# Shaping a helical minibinder against a YopX domain

The starting design is an 85-residue minibinder with three helices, the first of which lies along a YopX protein domain-containing protein from a Bacteroidales bacterium. Nothing here has been tested at the bench: the structures and all effects on binding are model predictions.

Target sequence: MEKLISWKRGIFSRTYTFYSNSLEIGFLKIGAWSNNAKGSINGKEYEFITKGLFKQETSIIDCKISSIVGTIIYNSWKSKAIIKLVDGTEYNWQYTNFWHTKWSLNKELYFINYKGSCFKGEIVSYISDELLIISGLFISNYYSQKNAAAAVT

Starting binder sequence: KNKKKRKEELMLLLMDLFNDEIMELEDEDDISEDQFSEIMSNALKKFKKALADKGDDDGEDVYEVFGEYMASLFKRYEKYYKKKK

Modelled complex:
Amino acid sequence: MEKLISWKRGIFSRTYTFYSNSLEIGFLKIGAWSNNAKGSINGKEYEFITKGLFKQETSIIDCKISSIVGTIIYNSWKSKAIIKLVDGTEYNWQYTNFWHTKWSLNKELYFINYKGSCFKGEIVSYISDELLIISGLFISNYYSQKNAAAAVT
Amino acid sequence: KNKKKRKEELMLLLMDLFNDEIMELEDEDDISEDQFSEIMSNALKKFKKALADKGDDDGEDVYEVFGEYMASLFKRYEKYYKKKK
């Protein structure tokens, strides 16, 4: 069964809000001075801590147990990423169109599909994992920030 | 320095608005040069309005970001056009 989720973010806000059936179900708040973030869907809370200078990685922490539950590894020159969960499961993240308004997170035939801008979008998920749903938007924000940084001199 | 971070934030806003314009196209996988110019211009207009509404719409850094935005997006459109064929 597919899940339908949308997100919205104000033009000067750092907080994405998640909605299902027009009801607010969570958020992703990006920190002002870092690529760190905190996110929640249905009361499940995660923290994203990004470290490194040239080869960055993001640790995903389950806030309830204060433990790392996954890691995001970036391939910045290809604009791709891998989410490695502590149980050994891996999910691939990539853009699916040239203009980067569509992207997916997948393992074999199971996916989460995203479509939108940073201000609003839609998620069609065939994976019922709040951590993965939040992570797919986090990574798109990460690459949006990197692309903007590369464009200024 | 704080000036470079401000330019990065301005560029991010402008590119986000550009991508929001892309979402309004009928077929985002087949963009003509005229459509590209129009959405780039529309994103600039929305950017200027958003900054003006916040009282933050003038300054040398805003003009620098305009130039860097146009250069970056024309280069990306050139790659897009080559990859279509």

Helix 1 begins against the target's C-terminal helix, where binder M11, L12 and M15 gather around target A148. It then crosses target S117, C118 and F119, with binder D16 and D20 pairing with target R9 and K120, respectively. Two aromatic patches flank this path. Target F12 meets binder L13 and helix 2, while target F98 and W99 meet a cluster that includes binder F18, I22, I31, F36, Y77 and Y80.

Each variant is compared with the reference, the best design up to that point. Mutations are always in the binder.

## The N-terminal end of helix 1

E9->H scores about level with the starting design, which remains the reference. The glutamate forms a salt bridge with target R14, whereas histidine finds no lasting partner. This ion pair appears to contribute little, as is common where water competes for both charges.

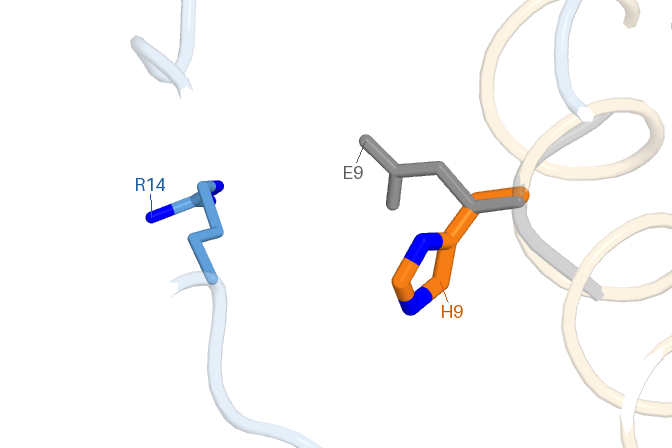
E9->H beside target R14, with the old side chain in gray, the new one in orange and target residues in blue. Each close-up shows one of several predicted models, with close polar atoms joined by dashes; the text goes by what most predictions agree on, which may be fewer bonds.

K7->L gives a predicted gain and becomes the reference. Lysine lies against target V152 and hydrogen bonds to the backbone of target T153; leucine keeps only the V152 contact. A nonpolar side chain plausibly suits the valine better than a flexible, charged one. Contacts also shift farther away, with binder M15 reaching target N147 and binder E28 reaching W99, so the benefit may not be wholly local.

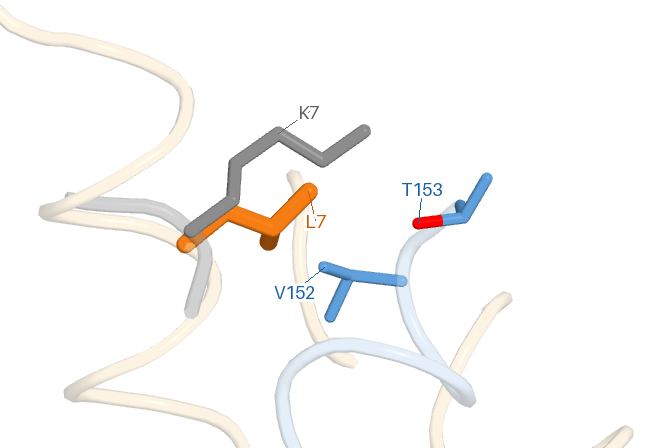
K7->L with target V152 and T153.

## The middle of helix 1 and target C118

D16->E/L17->K/Y69->S scores far below the reference and is discarded. The model no longer places the binder with confidence, so there are no new contacts to interpret. In the reference, binder D16 pairs with target R9 and rests against C118 and F119, binder L17 also lies on F119, and binder Y69 only grazes target A151. Lengthening residue 16 or putting a charge beside the phenylalanine could disturb this patch, and losing the tyrosine could weaken the binder's own fold. The three effects cannot be separated.

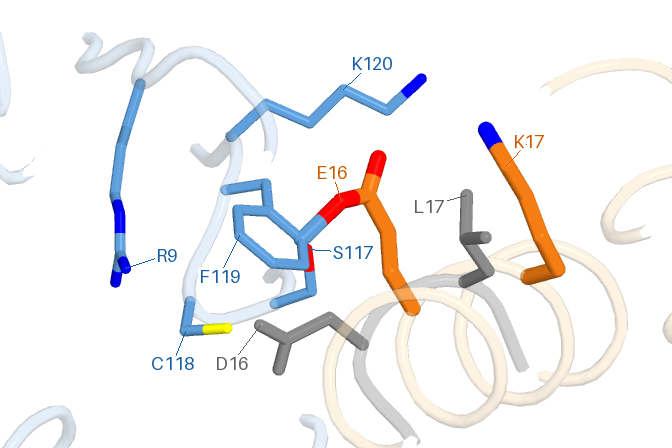
D16->E and L17->K with target R9, S117, C118, F119 and K120.

L13->I/D16->N/N19->K scores above the reference and replaces it, so all three mutations join L7 in the design. Isoleucine retains the leucine's contacts with target I11 and F12 and adds F119. Asparagine gives up the salt bridge to target R9, but fits against S117, C118 and F119 and hydrogen bonds to the C118 backbone. Lysine 19 extends that position's reach from target T101 to H100 as well.

Meanwhile, binder D20 loses its packing and its salt bridge to target K120, keeping a hydrogen bond to S117. The gain despite these lost ion pairs suggests that close fit matters more here than charge pairing, although no single mutation can be credited.

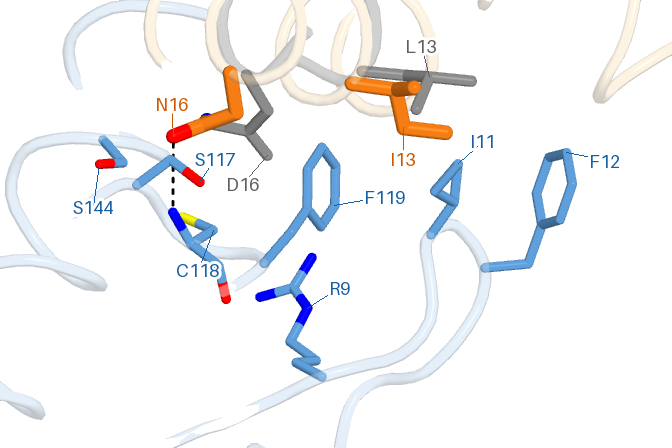
D16->N and L13->I with target R9, I11, F12, S117, C118 and F119.

M11->H/N16->M/I31->Q brings a large predicted loss and is dropped. Histidine still touches target A148 and A151 but lacks the methionine's contact with V152. At position 16, methionine lies against target R9, C118 and F119, and its side chain cannot replace the hydrogen bond to the C118 backbone. Glutamine 31 hydrogen bonds to target W99 where isoleucine had packed against it. The variant thus makes two nonpolar contact positions polar and a hydrogen-bonding position nonpolar, and any of these changes could be costly.

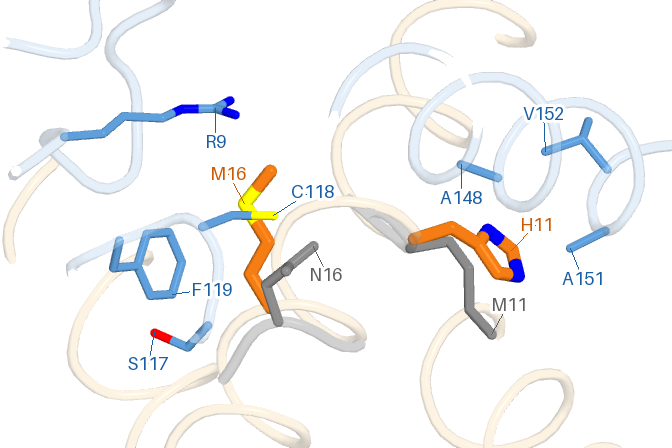
N16->M and M11->H with target R9, C118, F119, A148, A151 and V152.

## Around target W99 and T101

K5->E/M23->L/R76->K makes no clear difference to the prediction and is not kept. Binder K5 only brushes target A32, and glutamate holds no stable contact there. Leucine 23 stays on target T101 and G116, exchanging S117 for K115, while lysine 76 lies on target F98 as arginine did. The main packing survives, which probably explains the tie.

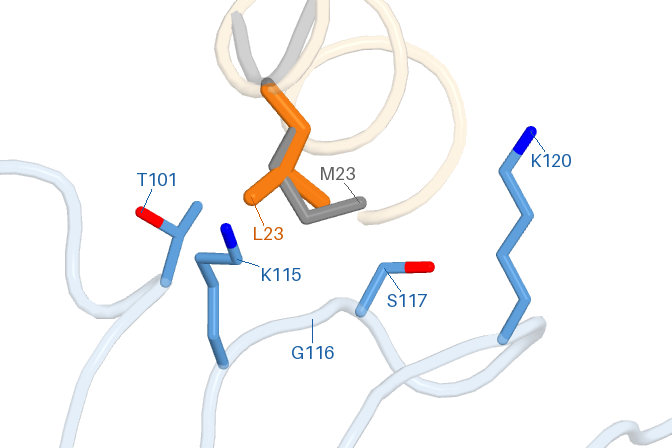
M23->L with target T101, K115, G116 and S117.

I22->L also scores alongside the reference, so isoleucine stays. Both isomers rest on target W99, and nearby binder E28 trades a hydrogen bond to target N97 for one to T101. The tryptophan seems to accept either branching pattern.

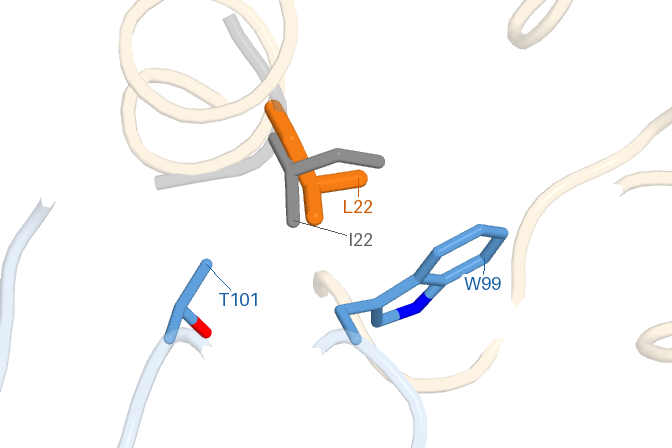
I22->L with target W99 and T101.

M23->L alone yields neither a predicted gain nor a loss, and methionine is retained. The contact again moves from target S117 to K115, with T101 and G116 preserved. Either medium-sized nonpolar side chain appears able to cover this stretch.

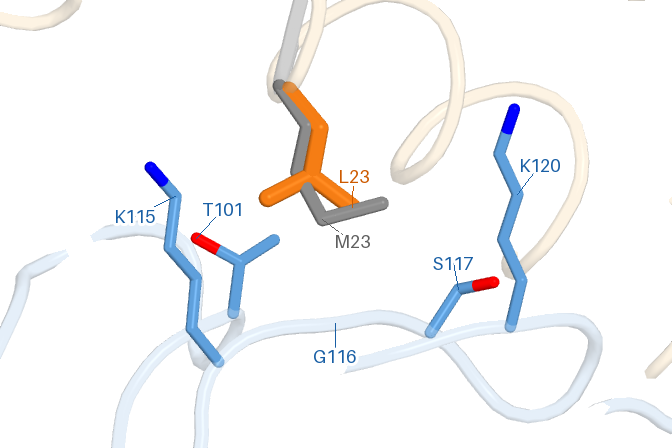
M23->L with target T101, K115, G116 and S117.

## Between the target's C-terminal helix and F119

With L12->F/M15->L/R76->K, the prediction is essentially unchanged, and the reference stands. Phenylalanine keeps target S144 and Q145 and reaches R9 and C118, but leaves A148. Leucine 15 holds A148 while losing N147, which binder Y69 now hydrogen bonds to. Lysine 76 makes only glancing contact with target F98. The contacts seem to be redistributed without a better overall fit.

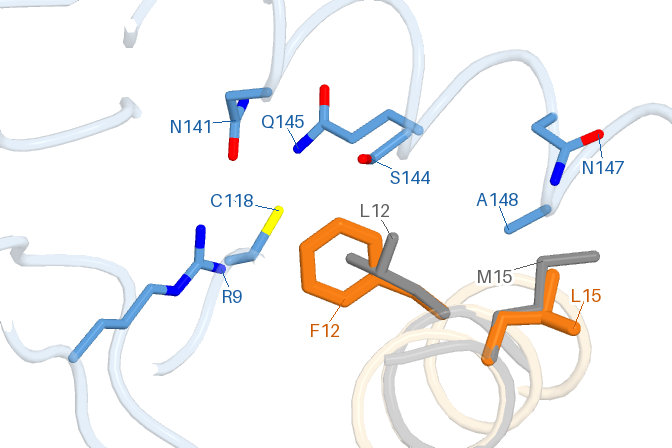
L12->F and M15->L with target R9, C118, S144, Q145, N147 and A148.

I13->A/N16->Q/F36->D scores below the reference and is set aside. Alanine still meets target I11 and F12 but falls short of F119. Glutamine forms hydrogen bonds to target R9 and, through a backbone interaction, to S117, yet loses F119 and the asparagine's bond to the C118 backbone. Aspartate 36 abandons target W99, which phenylalanine had helped cover.

Reduced packing on the two aromatic residues is a reasonable explanation. Glutamate, methionine and now glutamine at position 16 have each appeared in a predicted loss, hinting that this site prefers a short side chain, though each came with other mutations.

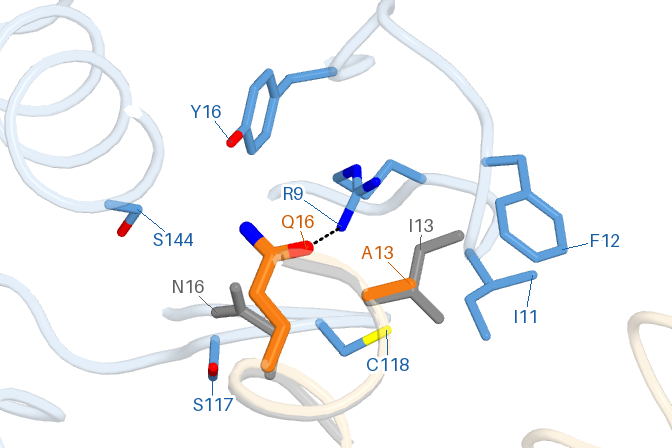
N16->Q and I13->A with target R9, I11, F12, S117 and C118.

On its own, L12->F scores on a par with the reference and is not adopted. The ring again gains target R9 and C118 at the expense of A148, while staying on S144 and Q145. There appears to be room for an aromatic side chain here, but no reward for it.

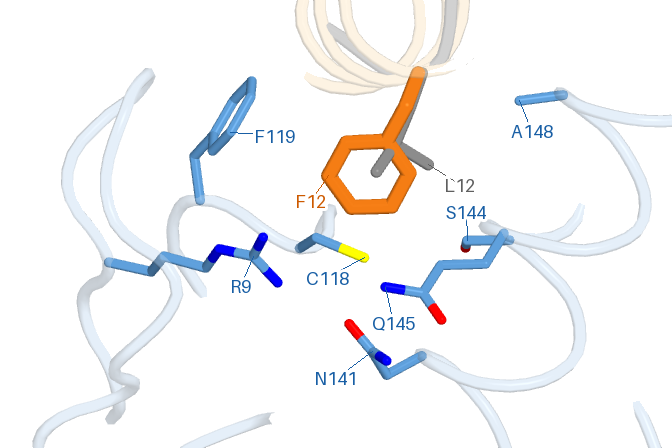
L12->F with target R9, C118, S144, Q145 and A148.

L7->F/D20->L/Y77->W leaves the predicted binding about where it was, so the reference is unchanged. Phenylalanine 7 covers target V152 as leucine does, and tryptophan 77 preserves the tyrosine's contacts with target F98 and W99. Leucine 20 replaces a hydrogen bond to target S117 with packing on S117, F119 and K120. That may be an even exchange, though opposing effects among the mutations could also cancel.

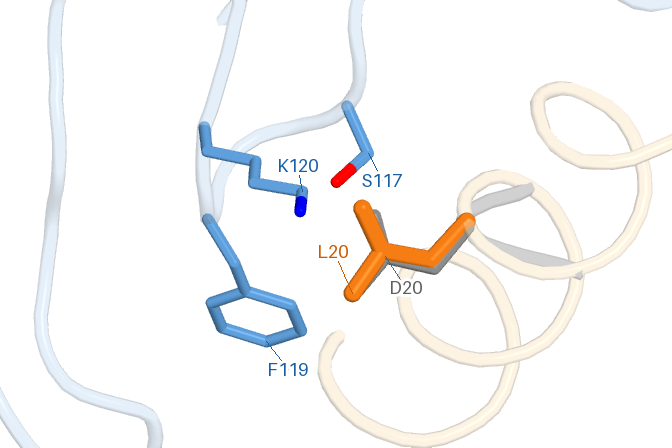
D20->L with target S117, F119 and K120.

## The flanking patches and the ends of helix 1

R76->K by itself is neutral in the prediction, and arginine remains. Both residues lie against target F98. A long side chain ending in a positive charge suits an aromatic ring, and the arginine's guanidinium group does not seem to be specifically required.

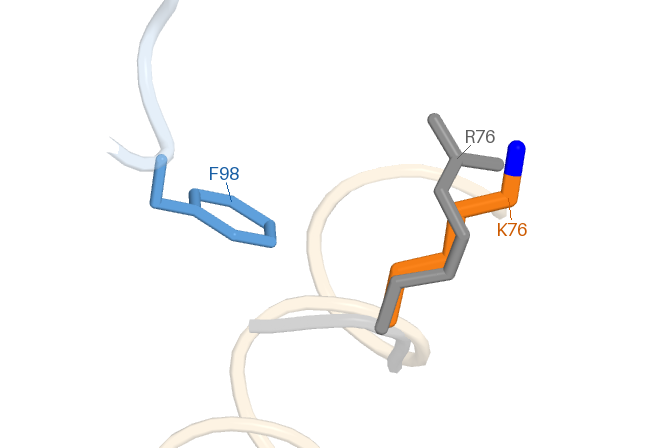
R76->K with target F98.

L7->I/I13->E/L51->M scores much the same as the reference and is not carried forward. Isoleucine 7 stays on target V152, and methionine 51 on target F12. Glutamate 13 preserves the contacts with target I11, F12 and F119, adding a salt bridge to R9 and a hydrogen bond to the F12 backbone. These polar partners may repay the cost of bringing a charge into a nonpolar patch.

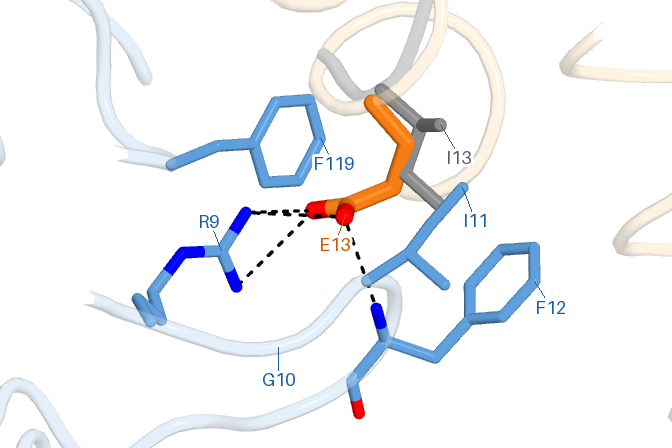
I13->E with target R9, I11, F12 and F119.

K5->E produces no appreciable predicted change, and lysine is kept. The faint contact with target A32 gives way to one with target W33, which was not seen when this mutation came with others. Tolerance of a charge reversal suggests that position 5 is peripheral.

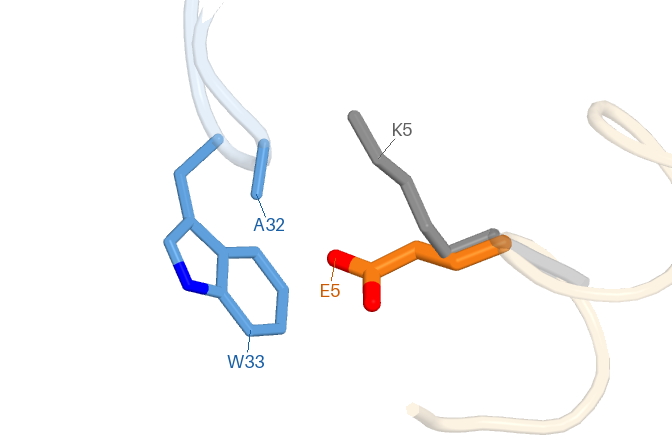
K5->E with target A32 and W33.

F18->G/M23->L/Y80->N results in a predicted loss and is rejected. Glycine removes the ring that lay on target W99 and may also destabilize helix 1. Asparagine 80 still touches target F98, but offers less surface than tyrosine. Leucine 23 makes its familiar shift toward target K115. Since M23->L alone is neutral, the loss probably comes from removing one or both aromatic side chains.

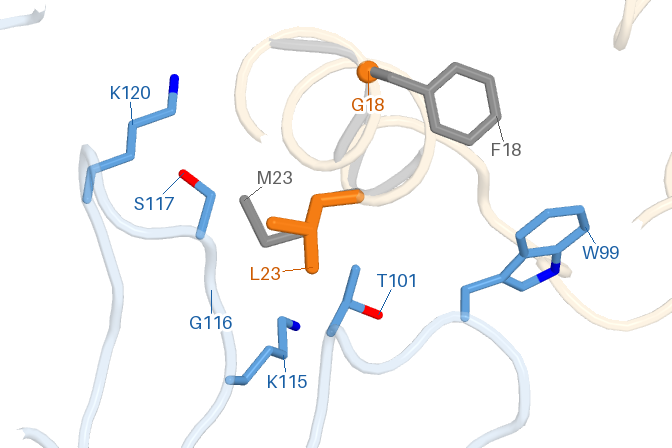
M23->L and F18->G with target W99, T101, K115, G116 and S117.

E8->D/M23->L/V65->L roughly ties with the reference, which stays in place. The shorter aspartate keeps target A149 but no longer reaches V152. Leucine 65 touches V152 as valine did, and leucine 23 again sits on target T101, K115 and G116. These conservative changes seem to leave the important packing intact.

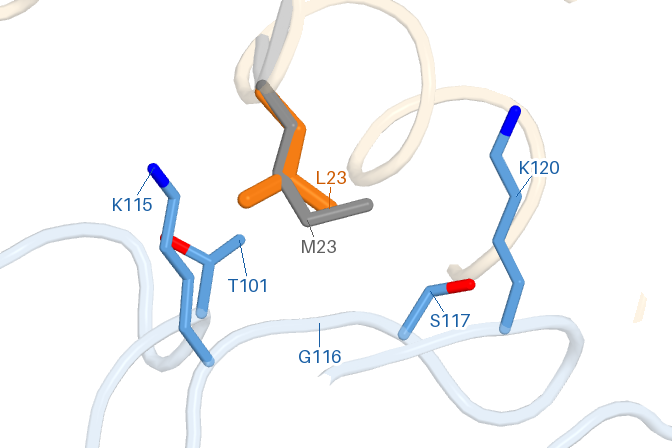
M23->L with target T101, K115, G116 and S117.

## What the target wants from a binder

The best design carries K7->L/L13->I/D16->N/N19->K. It scores far above the starting design, and its interface is predicted with confidence.

Final binder sequence: KNKKKRLEELMLILMNLFKDEIMELEDEDDISEDQFSEIMSNALKKFKKALADKGDDDGEDVYEVFGEYMASLFKRYEKYYKKKK

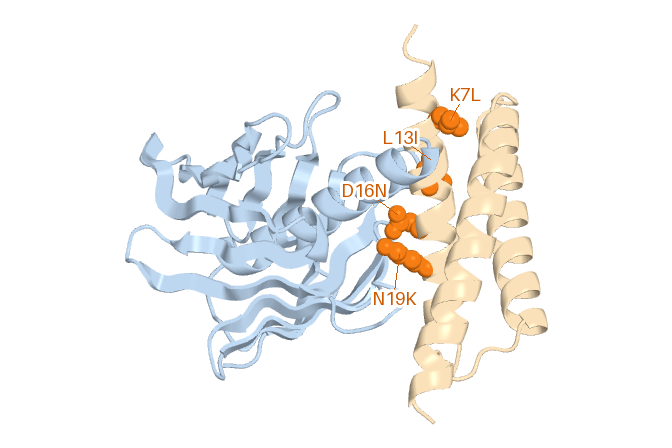
The final complex, with the target in pale blue, the binder in pale orange and the side chains that differ from the start as orange spheres.

The predictions favor nonpolar cover for the target's C-terminal helix, supplied by binder positions 7, 11, 12 and 15. Leucine in place of lysine at 7, against target V152, is the one gain traced to a single mutation, and isoleucine or phenylalanine also appears acceptable there.

At the center, they favor a short, neutral asparagine at binder position 16, bonded to the target C118 backbone. Beside it, binder I13 reaches target I11, F12 and F119, binder L17 lies on F119, and binder K19 meets target H100 and T101. Target F98 and W99 appear to want aromatic and aliphatic neighbors, here binder F18, I22, I31, F36, Y77 and Y80.

The changes to avoid, with the caution that each was seen only in combination, are longer side chains at binder position 16, lysine at 17, histidine at 11, alanine at 13, and small or polar replacements in the cluster around target F98 and W99. Binder positions 5, 9, 12, 22, 23 and 76 tolerate the substitutions tried. Overall, the predictions favor close nonpolar packing and a well-placed backbone hydrogen bond over additional salt bridges.